Researcher: The target is an FCP1 homology domain-containing protein from candidate division MSBL1, possibly just one domain of it. The binder is an 81-residue helical minibinder.

Target sequence: MEKSKMAEEGKTESSPSLGDEKFEKNLKVGLDVDGVLCEREVTRTPEECVGVERSRVPVPSHEHEIYIVSSRTKDMGEETRVWLAENGVEYEKLILLEEDSFEGLSEGEIEEKQASFKASAVSELDLDVYVEDQPNVRDHLREHCPDCIVLSPSEAQKAWRFSGYEAD

Starting binder: QSLPALTKNELFAELLSIQYRIFRGGGPSEEEFEEIVAQFEELEEREARSGVSEDMSPKMLRVWRRLKEQIEAKIRRRRRQ

The two are predicted to dock like this:
Amino acid sequence: MEKSKMAEEGKTESSPSLGDEKFEKNLKVGLDVDGVLCEREVTRTPEECVGVERSRVPVPSHEHEIYIVSSRTKDMGEETRVWLAENGVEYEKLILLEEDSFEGLSEGEIEEKQASFKASAVSELDLDVYVEDQPNVRDHLREHCPDCIVLSPSEAQKAWRFSGYEAD
Amino acid sequence: QSLPALTKNELFAELLSIQYRIFRGGGPSEEEFEEIVAQFEELEEREARSGVSEDMSPKMLRVWRRLKEQIEAKIRRRRRQ
């Protein structure tokens, strides 16, 4: 039994053999944290970042360039980076809201800043795909970022269901 | 007007699934490979019938075409081996 001969037949060794093909990173994929990578839907403070349960949404970092786009404020940056590392999330860059904290902001001010931020990040990074848990935010992004495919968490799970968790 | 049988989100979610399954390390089994090919051919047929590509931006069309070409090339190479 000689497996080396199988790798050589037909198209010769000069033809590329794809038996050990490397997966080429093709797309820029943006992932929200809250409601997407973690189970907490709303995070307002650094303390709330700690110990949060990881969701089932896969991170296809071997297949695509991964950008974490979070509307958490800068005061949550360290806790967020630690949480991502603890959960084995690999990414190119973590993008946070420019505000230092939510302290002193009304709910209306927070919502406005968060919506504007996500659309800007998607456009400036030229994301191909963005995963967002809130339906109204997905609708907003589809309107303002027509070049980006905006997926729900369940659609992302379907797309990448074989990335290390149970399908369906 | 009847709704398309396929939305852009469904198209890309399924296309990304096909890409992952066919390019993963070690490659699919022969049985999995045939399932993936059938899935891909069905997706192309649904896309053609639905007209969903008519609603894609130029960038989305380029991504769609690039991913299809990569999958097609992989299928051809696997069948030659």
């Amino acid at each position: 039994m000689e497996k080396s001969k199988m790798a050589e037949e037909g198209k010769t060794e000069s033809s590329p053999s794809l038996g050990d093909e490397k997966f080429e990173k093709n797309l820029k994929v943006g992932l929200d944290v809250d409601g997407v990578l973690c189970e907490r839907e709303v995070t307002r403070t650094p303390e709330e970042c700690v110990g949060v349960e990881r969701s089932r949404v896969p991170v296809p970092s071997h297949e695509h360039e991964i950008y974490i786009v979070s509307s958490r404020t800068k005061d949550m940056g360290e806790e967020t980076r630690v949480w991502l590392a603890e959960n084995g999330v690999e990414y190119e860059k973590l993008i946070l809201l420019e505000e230092d904290s939510f302290e002193g902001l009304s709910e209306g001010e927070i919502e406005e800043k968060q919506a504007s931020f996500k659309a800007s990040a998607v456009s400036e990074l030229d994301l191909d795909v963005y995963v967002e848990d809130q339906p109204n935010v997905r609708d907003h992004l589809r309107e303002h970022c027509p070049d980006c495919i905006v997926l729900s968490p369940s659609e992302a799970q379907k797309a990448w269901r074989f990335s290390g968790y149970e399908a369906d | 007007q009847s709704l398309p049988a396929l939305t852009k989100n469904e198209l890309f979610a399924e296309l990304l699934s096909i890409q992952y399954r066919i390019f993963r390390g070690g490659g699919p089994s022969e049985e999995e490979f045939e399932e993936i090919v059938a899935q891909f051919e069905e997706l192309e047929e649904r896309e053609a019938r639905s007209g969903v590509s008519e609603d894609m931006s130029p960038k989305m069309l380029r991504v769609w075409r690039r991913l299809k070409e990569q999958i097609e090339a992989k299928i051809r190479r696997r069948r030659r081996q």

Where does it sit?

Modeller: Binder helix 1 runs across the target from Ile149 to Phe162, also reaching Glu63. Helix 3 meets target Asn26 and Leu27 and an acidic patch of Asp126, Asp128 and Asp147. Every structure and binding outcome here is computed rather than measured.

Researcher: Does the binder bind better with S57T?

Modeller: Yes, it is predicted to, and the edited design becomes the incumbent. In the loop before helix 3, Thr57 keeps serine's hydrogen bond to target Asp147 and adds packing against Pro146 and Asp147. The extra methyl group plausibly helps, although the pose also shifts.

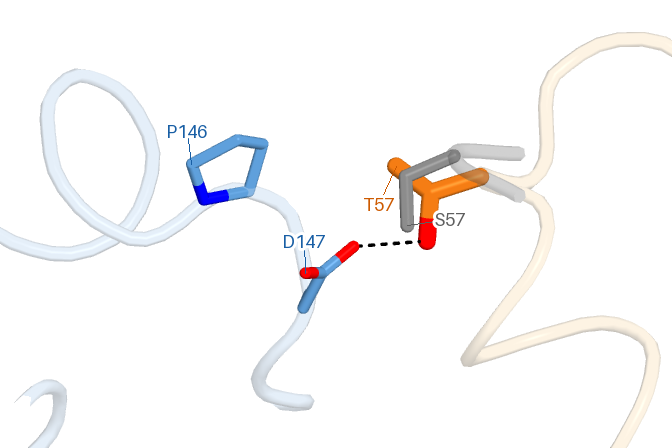
S57T beside target Pro146 and Asp147, with the old side chain gray, the new one orange and target residues blue. In every panel, a dashed line is a polar contact in that particular model; the text goes by what most predictions agree on, which may be fewer bonds.

Researcher: Describe how the variant with Y20L, T57R and M60R compares with the incumbent.

Modeller: It is predicted to bind far more weakly. Leu20 still lies against target Glu63 and Trp160, but Arg57 gives up threonine's hydrogen bond and packing, and Arg60 leaves Ile149. Positive charge near Asp147 seems a poor substitute for fit, though no edit is isolated.

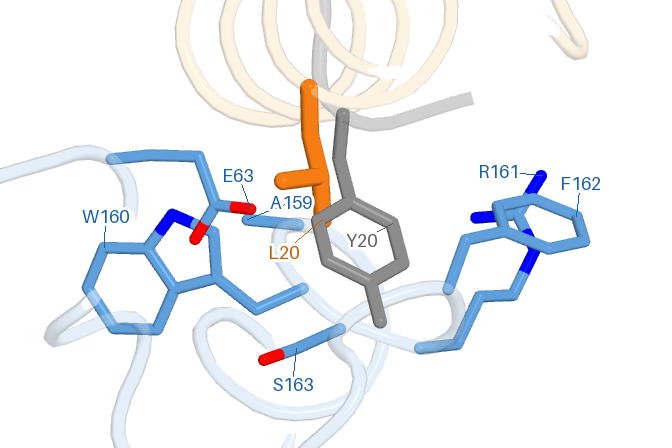
Y20L among target Glu63, Trp160, Arg161 and Phe162.

Researcher: Rate F12I, E35S and L67F together for affinity.

Modeller: Strongly negative, by prediction. Ile12 retains the contact with target Ile149, position 35 has no lasting contact either way, and Phe67 adds Asn26 to its Leu27 contact. The pose moves, but these contacts don't explain so large a drop.

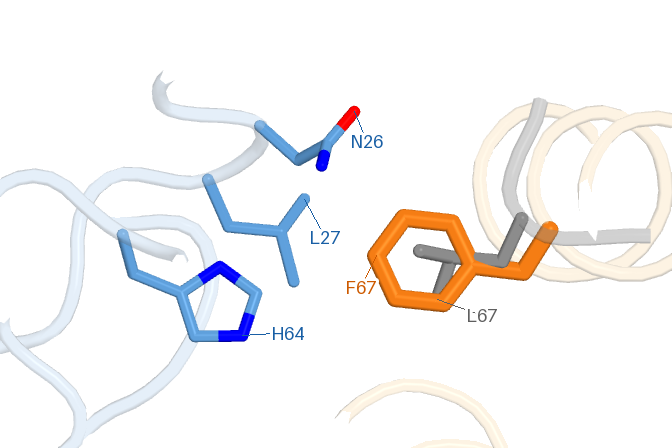
L67F near target Asn26, Leu27 and His64.

Researcher: Does L16H improve binding?

Modeller: No, the prediction is far worse. Leu16, in helix 1, rests on target Ala159. Histidine also reaches Trp160 and hydrogen-bonds to His64, yet the pose shifts and binder Ser17 loses its packing on Ala159. I infer that a polar ring fits this spot less well than leucine, despite touching more.

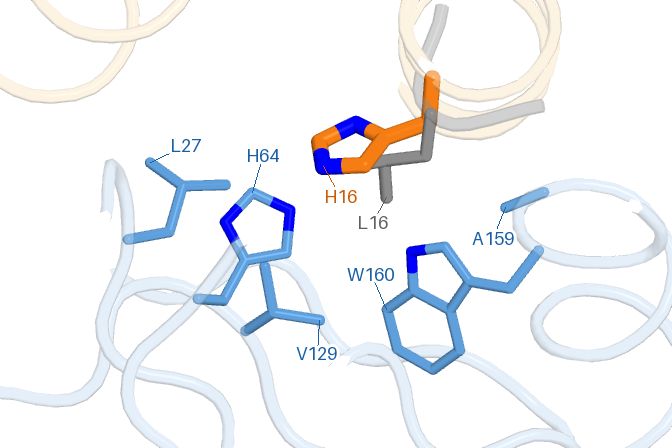
L16H near target His64, Ala159 and Trp160.

Researcher: How does the variant with N9Y, T57N and R66S compare?

Modeller: Its modelled binding is much weaker. Asn9 hydrogen-bonds to target Glu155 and the Val150 backbone, whereas Tyr9 only leans on Arg142. Asn57 still bonds to Asp147, and position 66 is marginal before and after. Losing the polar anchor at 9 may contribute, as the pose also changes.

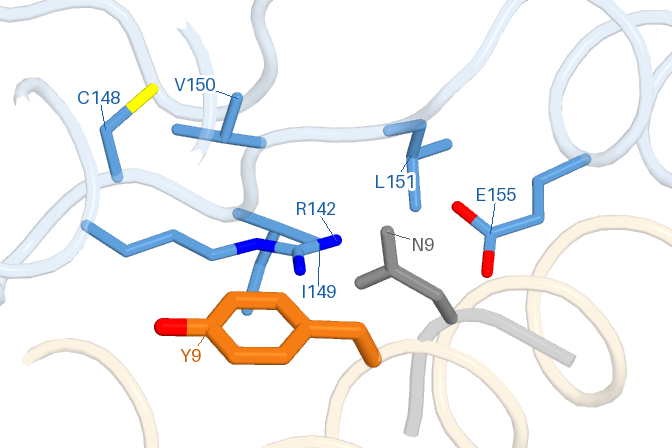
N9Y near target Arg142, Val150 and Glu155.

Researcher: How do you rate N9D, S17F and K59R?

Modeller: Strongly negative for predicted affinity. Asp9 forms a salt bridge with target Arg142 but puts its negative charge beside Glu155. Phe17 loses the backbone hydrogen bond to Ala159. Arg59 keeps lysine's salt bridges to Asp126 and Asp128, though not its bond to the Leu127 backbone. The pose shifts, and the blame can't be divided.

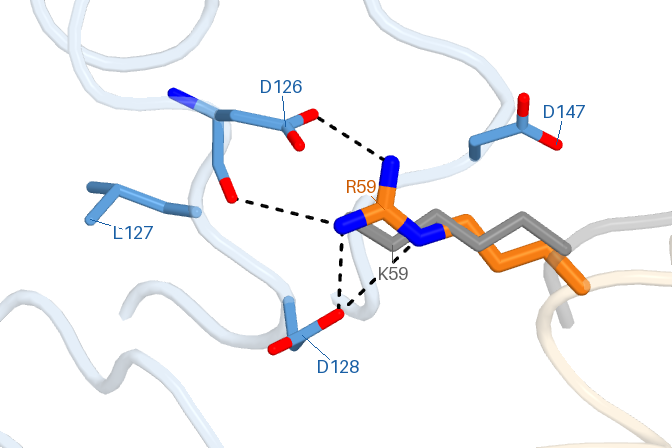
K59R facing target Asp126, Leu127, Asp128 and Asp147.

Researcher: Is binding better with F12Y, K59R and R77K?

Modeller: No, it is predicted to be about the same, so the incumbent stays. Tyr12 packs against target Ile149 as phenylalanine does, Arg59 again pairs with the aspartates, and Lys77 drops the salt bridge to Glu21. That bridge looks dispensable, and K59R alone seems unlikely to explain the previous trial.

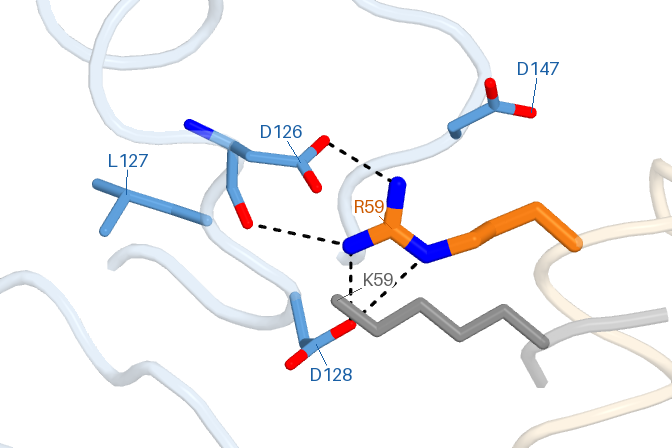
K59R beside target Asp126, Asp128 and Asp147.

Researcher: Describe the variant with A13M, R21E and M60W.

Modeller: It is expected to bind far more weakly. Met13 gains contact with target Glu155 and Glu21 of the binder with target Phe162, while Trp60 keeps Ile149 but loses Asp147. The binder repositions, loosening contacts along helix 1. Added bulk at 13 or 60 could be responsible.

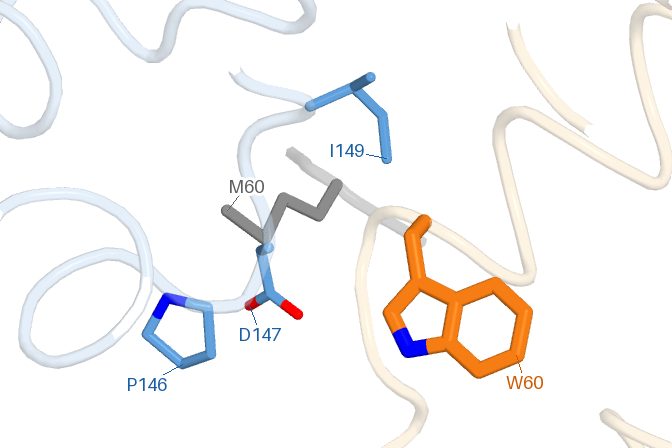
M60W near target Pro146, Asp147 and Ile149, with the old binder laid onto the new pose.

Researcher: Rate Y20I, R24L and Q70N.

Modeller: The prediction is strongly negative. Ile20, like leucine earlier, trades target Arg161 for Phe162 and Ser163. Leu24 only grazes Phe162, and the shorter Asn70 loses the packing on Lys25. The pose shifts too. A purely aliphatic residue may suit position 20 poorly, but both examples come with other edits.

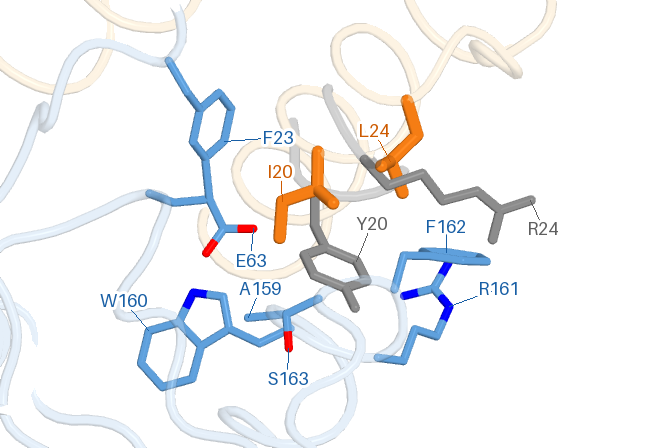
Y20I and R24L near target Glu63, Trp160, Arg161 and Phe162.

Researcher: Do Y20K, F23E and R77K give better binding?

Modeller: No, worse in the prediction. Lys20 makes a salt bridge with target Glu63 and stays on Trp160, but leaves Arg161. Binder Glu23 brings an acid to the fringe of Glu63, and Lys77 has no stable contact. Pairing with Glu63 is apparently not enough to offset the other changes.

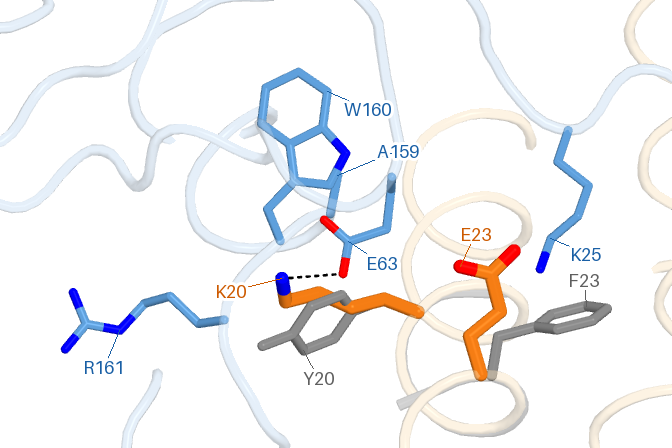
Y20K and F23E near target Glu63, Trp160 and Arg161.

Researcher: How does the variant with N9R, Q19R and Y20H compare?

Modeller: It is predicted to bind more tightly and becomes the incumbent. Arg9 gives up the bond to target Val150 but forms a salt bridge with Glu155, despite Arg142 nearby. Arg19, previously a glutamine just brushing His64, pairs with Glu63. His20 hydrogen-bonds to Glu63 and the Trp160 backbone. Helix 1 now seems better matched to these acids, though the credit is shared.

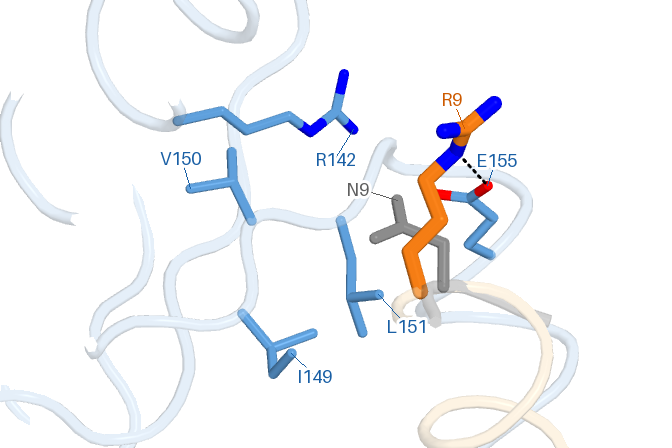
N9R between target Arg142 and Glu155.

Researcher: What is your rating for E32H, K59H and R66Q?

Modeller: Most likely null for predicted affinity, so none is kept. His32 loses contact with target Tyr165, and position 66 remains marginal. His59 replaces the salt bridges with a hydrogen bond to Asp128, still packing on Asp147. A full positive charge there may therefore be optional.

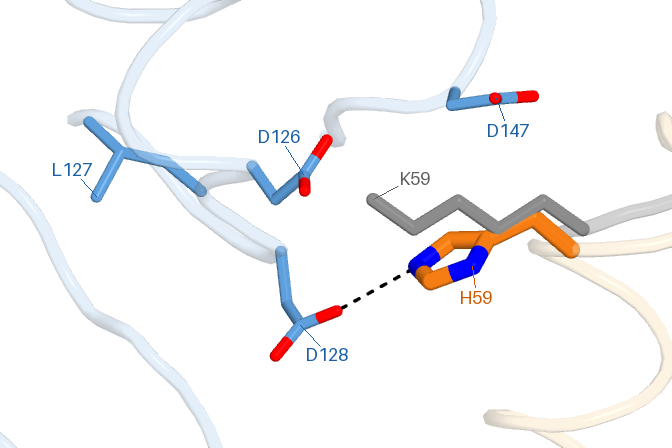
K59H beside target Asp126, Asp128 and Asp147.

Researcher: Does the binder bind better with E35R?

Modeller: No, it is predicted to be worse. Neither residue at this helix 2 position holds a target contact. Elsewhere, binder Glu32 loses target Tyr165 and Val63 loses Leu27. The charge reversal may act indirectly, but local contacts offer no explanation.

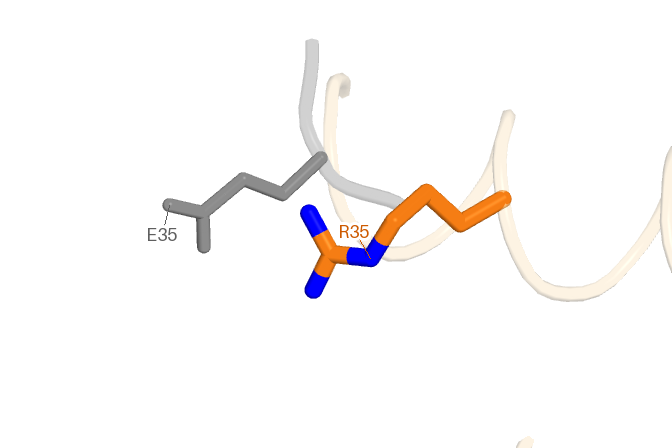
E35R, with the old binder laid onto the new pose and no target residue close enough to draw.

Researcher: Describe the M60A variant against the incumbent.

Modeller: Its computed binding is weaker. Met60, in helix 3, packs against target Asp147 and Ile149, while alanine scarcely reaches Asp147. Binder Lys8 picks up contacts with Pro146 and Ile149 without making up the loss. This single edit suggests that position 60 needs enough length to fill the space.

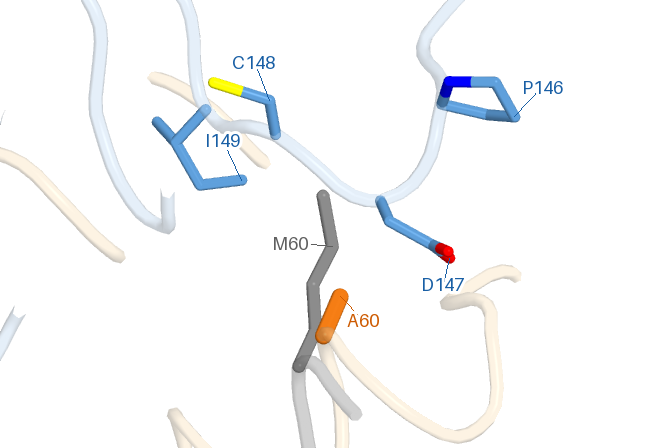
M60A near target Asp147 and Ile149.

Researcher: Rate A13V, S17N and R24V.

Modeller: Positive, the prediction says, and all three pass into the new incumbent. Val13 packs against target Leu151, Glu155, Lys158 and Ala159, where alanine had only glancing contact. Asn17 keeps serine's bond to the Lys158 backbone and adds one to that of Arg161, while its own backbone bonds to Ala159. Val24 exchanges a salt bridge with Glu166 for packing on Glu63 and Phe162. Together they seem to seat helix 1 more snugly.

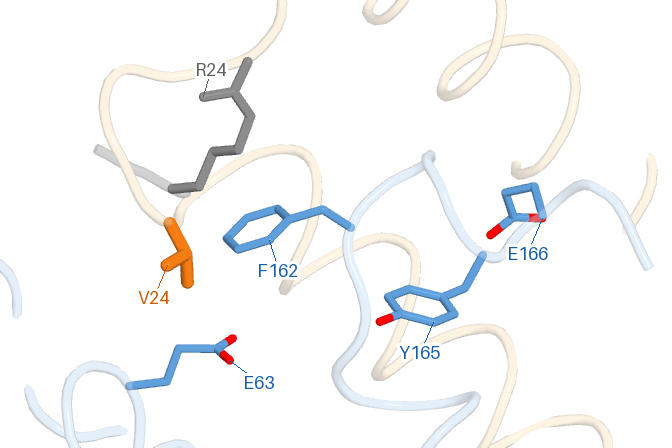
R24V near target Glu63, Phe162, Tyr165 and Glu166.

Researcher: Is binding improved by R21V, E32Q and M60Q?

Modeller: No, it is modelled as about the same, and the incumbent stands. Val21 leaves target Ser163, and Gln32 moves its hydrogen bond from Ser163 to the Tyr165 backbone. Gln60 preserves methionine's packing and bonds to the backbone of Pro146 and Asp147. Size and shape may matter more at 60 than hydrophobicity.

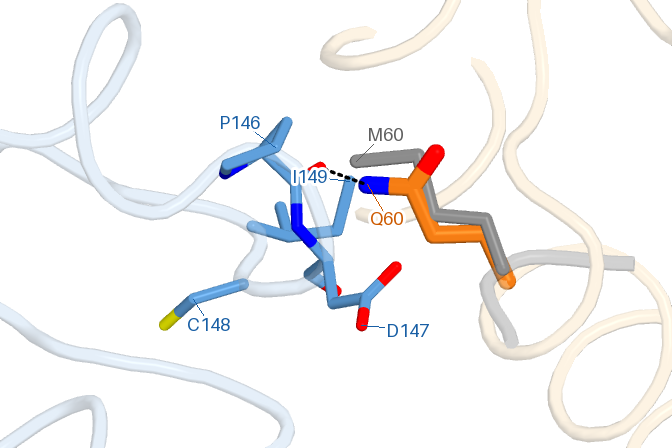
M60Q against target Pro146, Asp147 and Ile149.

Researcher: How does the variant with N17Q, H20W and R66N compare?

Modeller: It is predicted to bind much more weakly. Gln17 loses the bonds to the target backbone at Lys158 and Arg161. Trp20 loses those to Glu63 and Trp160, bonding to the Phe162 backbone instead, and Asn66 lets go of Asn26. With the pose shifted, I suspect the larger residues at 17 and 20 disrupt a close polar fit.

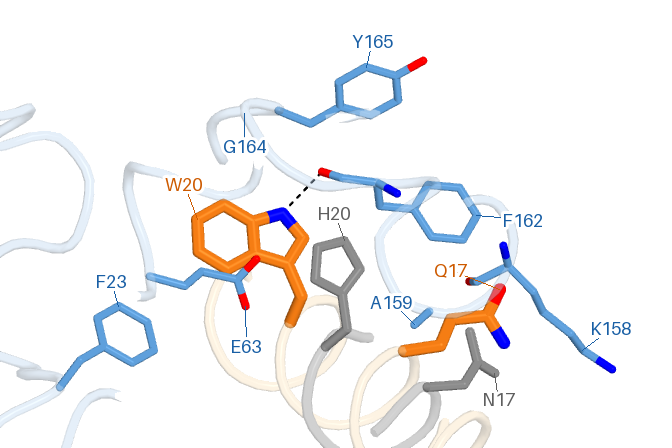
H20W and N17Q near target Glu63, Lys158, Ala159 and Phe162.

Researcher: Rate E35R on the present incumbent.

Modeller: Negative for predicted affinity, as before. Position 35 still has no lasting target contact, while binder Val24 loses its packing on target Glu63 and Arg66 its packing on Asn26. The repeat supports keeping glutamate, without revealing why.

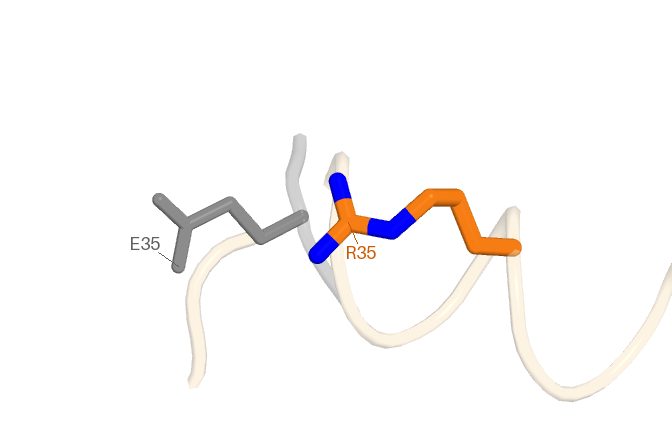
E35R, with the old binder overlaid on the new pose and no target residue near enough to show.

Researcher: Which design is best overall?

Modeller: The incumbent carrying N9R, A13V, S17N, Q19R, Y20H, R24V and S57T. It is predicted to bind far better than the start, with a confidently modelled interface.

Final binder: QSLPALTKRELFVELLNIRHRIFVGGGPSEEEFEEIVAQFEELEEREARSGVSEDMTPKMLRVWRRLKEQIEAKIRRRRRQ

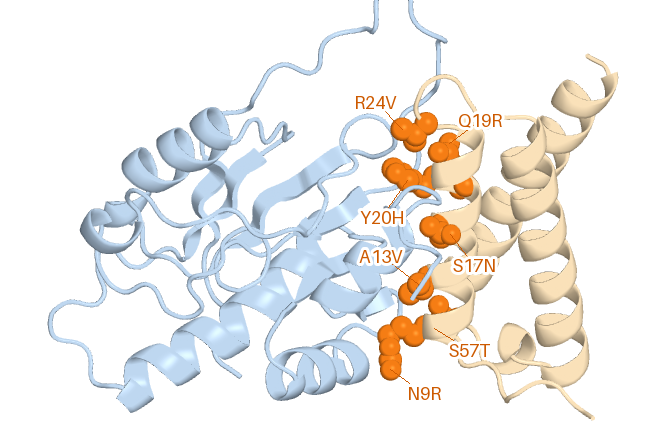
The whole final complex, with the target pale blue, the binder pale orange and side chains that differ from the start as orange spheres.

Researcher: What does this target want from a binder?

Modeller: The predictions favor a closely fitted helix 1. Compact hydrophobic Val13 and Leu16 rest on target Ala159, with Phe12, or perhaps tyrosine, on Ile149. Arg9 and Arg19 meet target Glu155 and Glu63. Modest-sized, polar Asn17 and His20 bond to the target backbone between Lys158 and Arg161, and Val24 covers Phe162. Most of these arrived in groups, so their individual worth is uncertain.

Around target Asp147, the predictions favor threonine at binder position 57 and a medium-length, flexible methionine or glutamine at 60. Lys59 pairs with the target's aspartates, though arginine and histidine appear tolerated.

Avoid histidine at 16, alanine at 60 and arginine at 35, each predicted to weaken binding on its own. With less certainty, avoid tyrosine or aspartate at 9, larger residues at 17, aliphatic residues, lysine or tryptophan at 20, and arginine or tryptophan at 60. A new contact is little guide by itself, since several designs gain one and still fall in predicted affinity.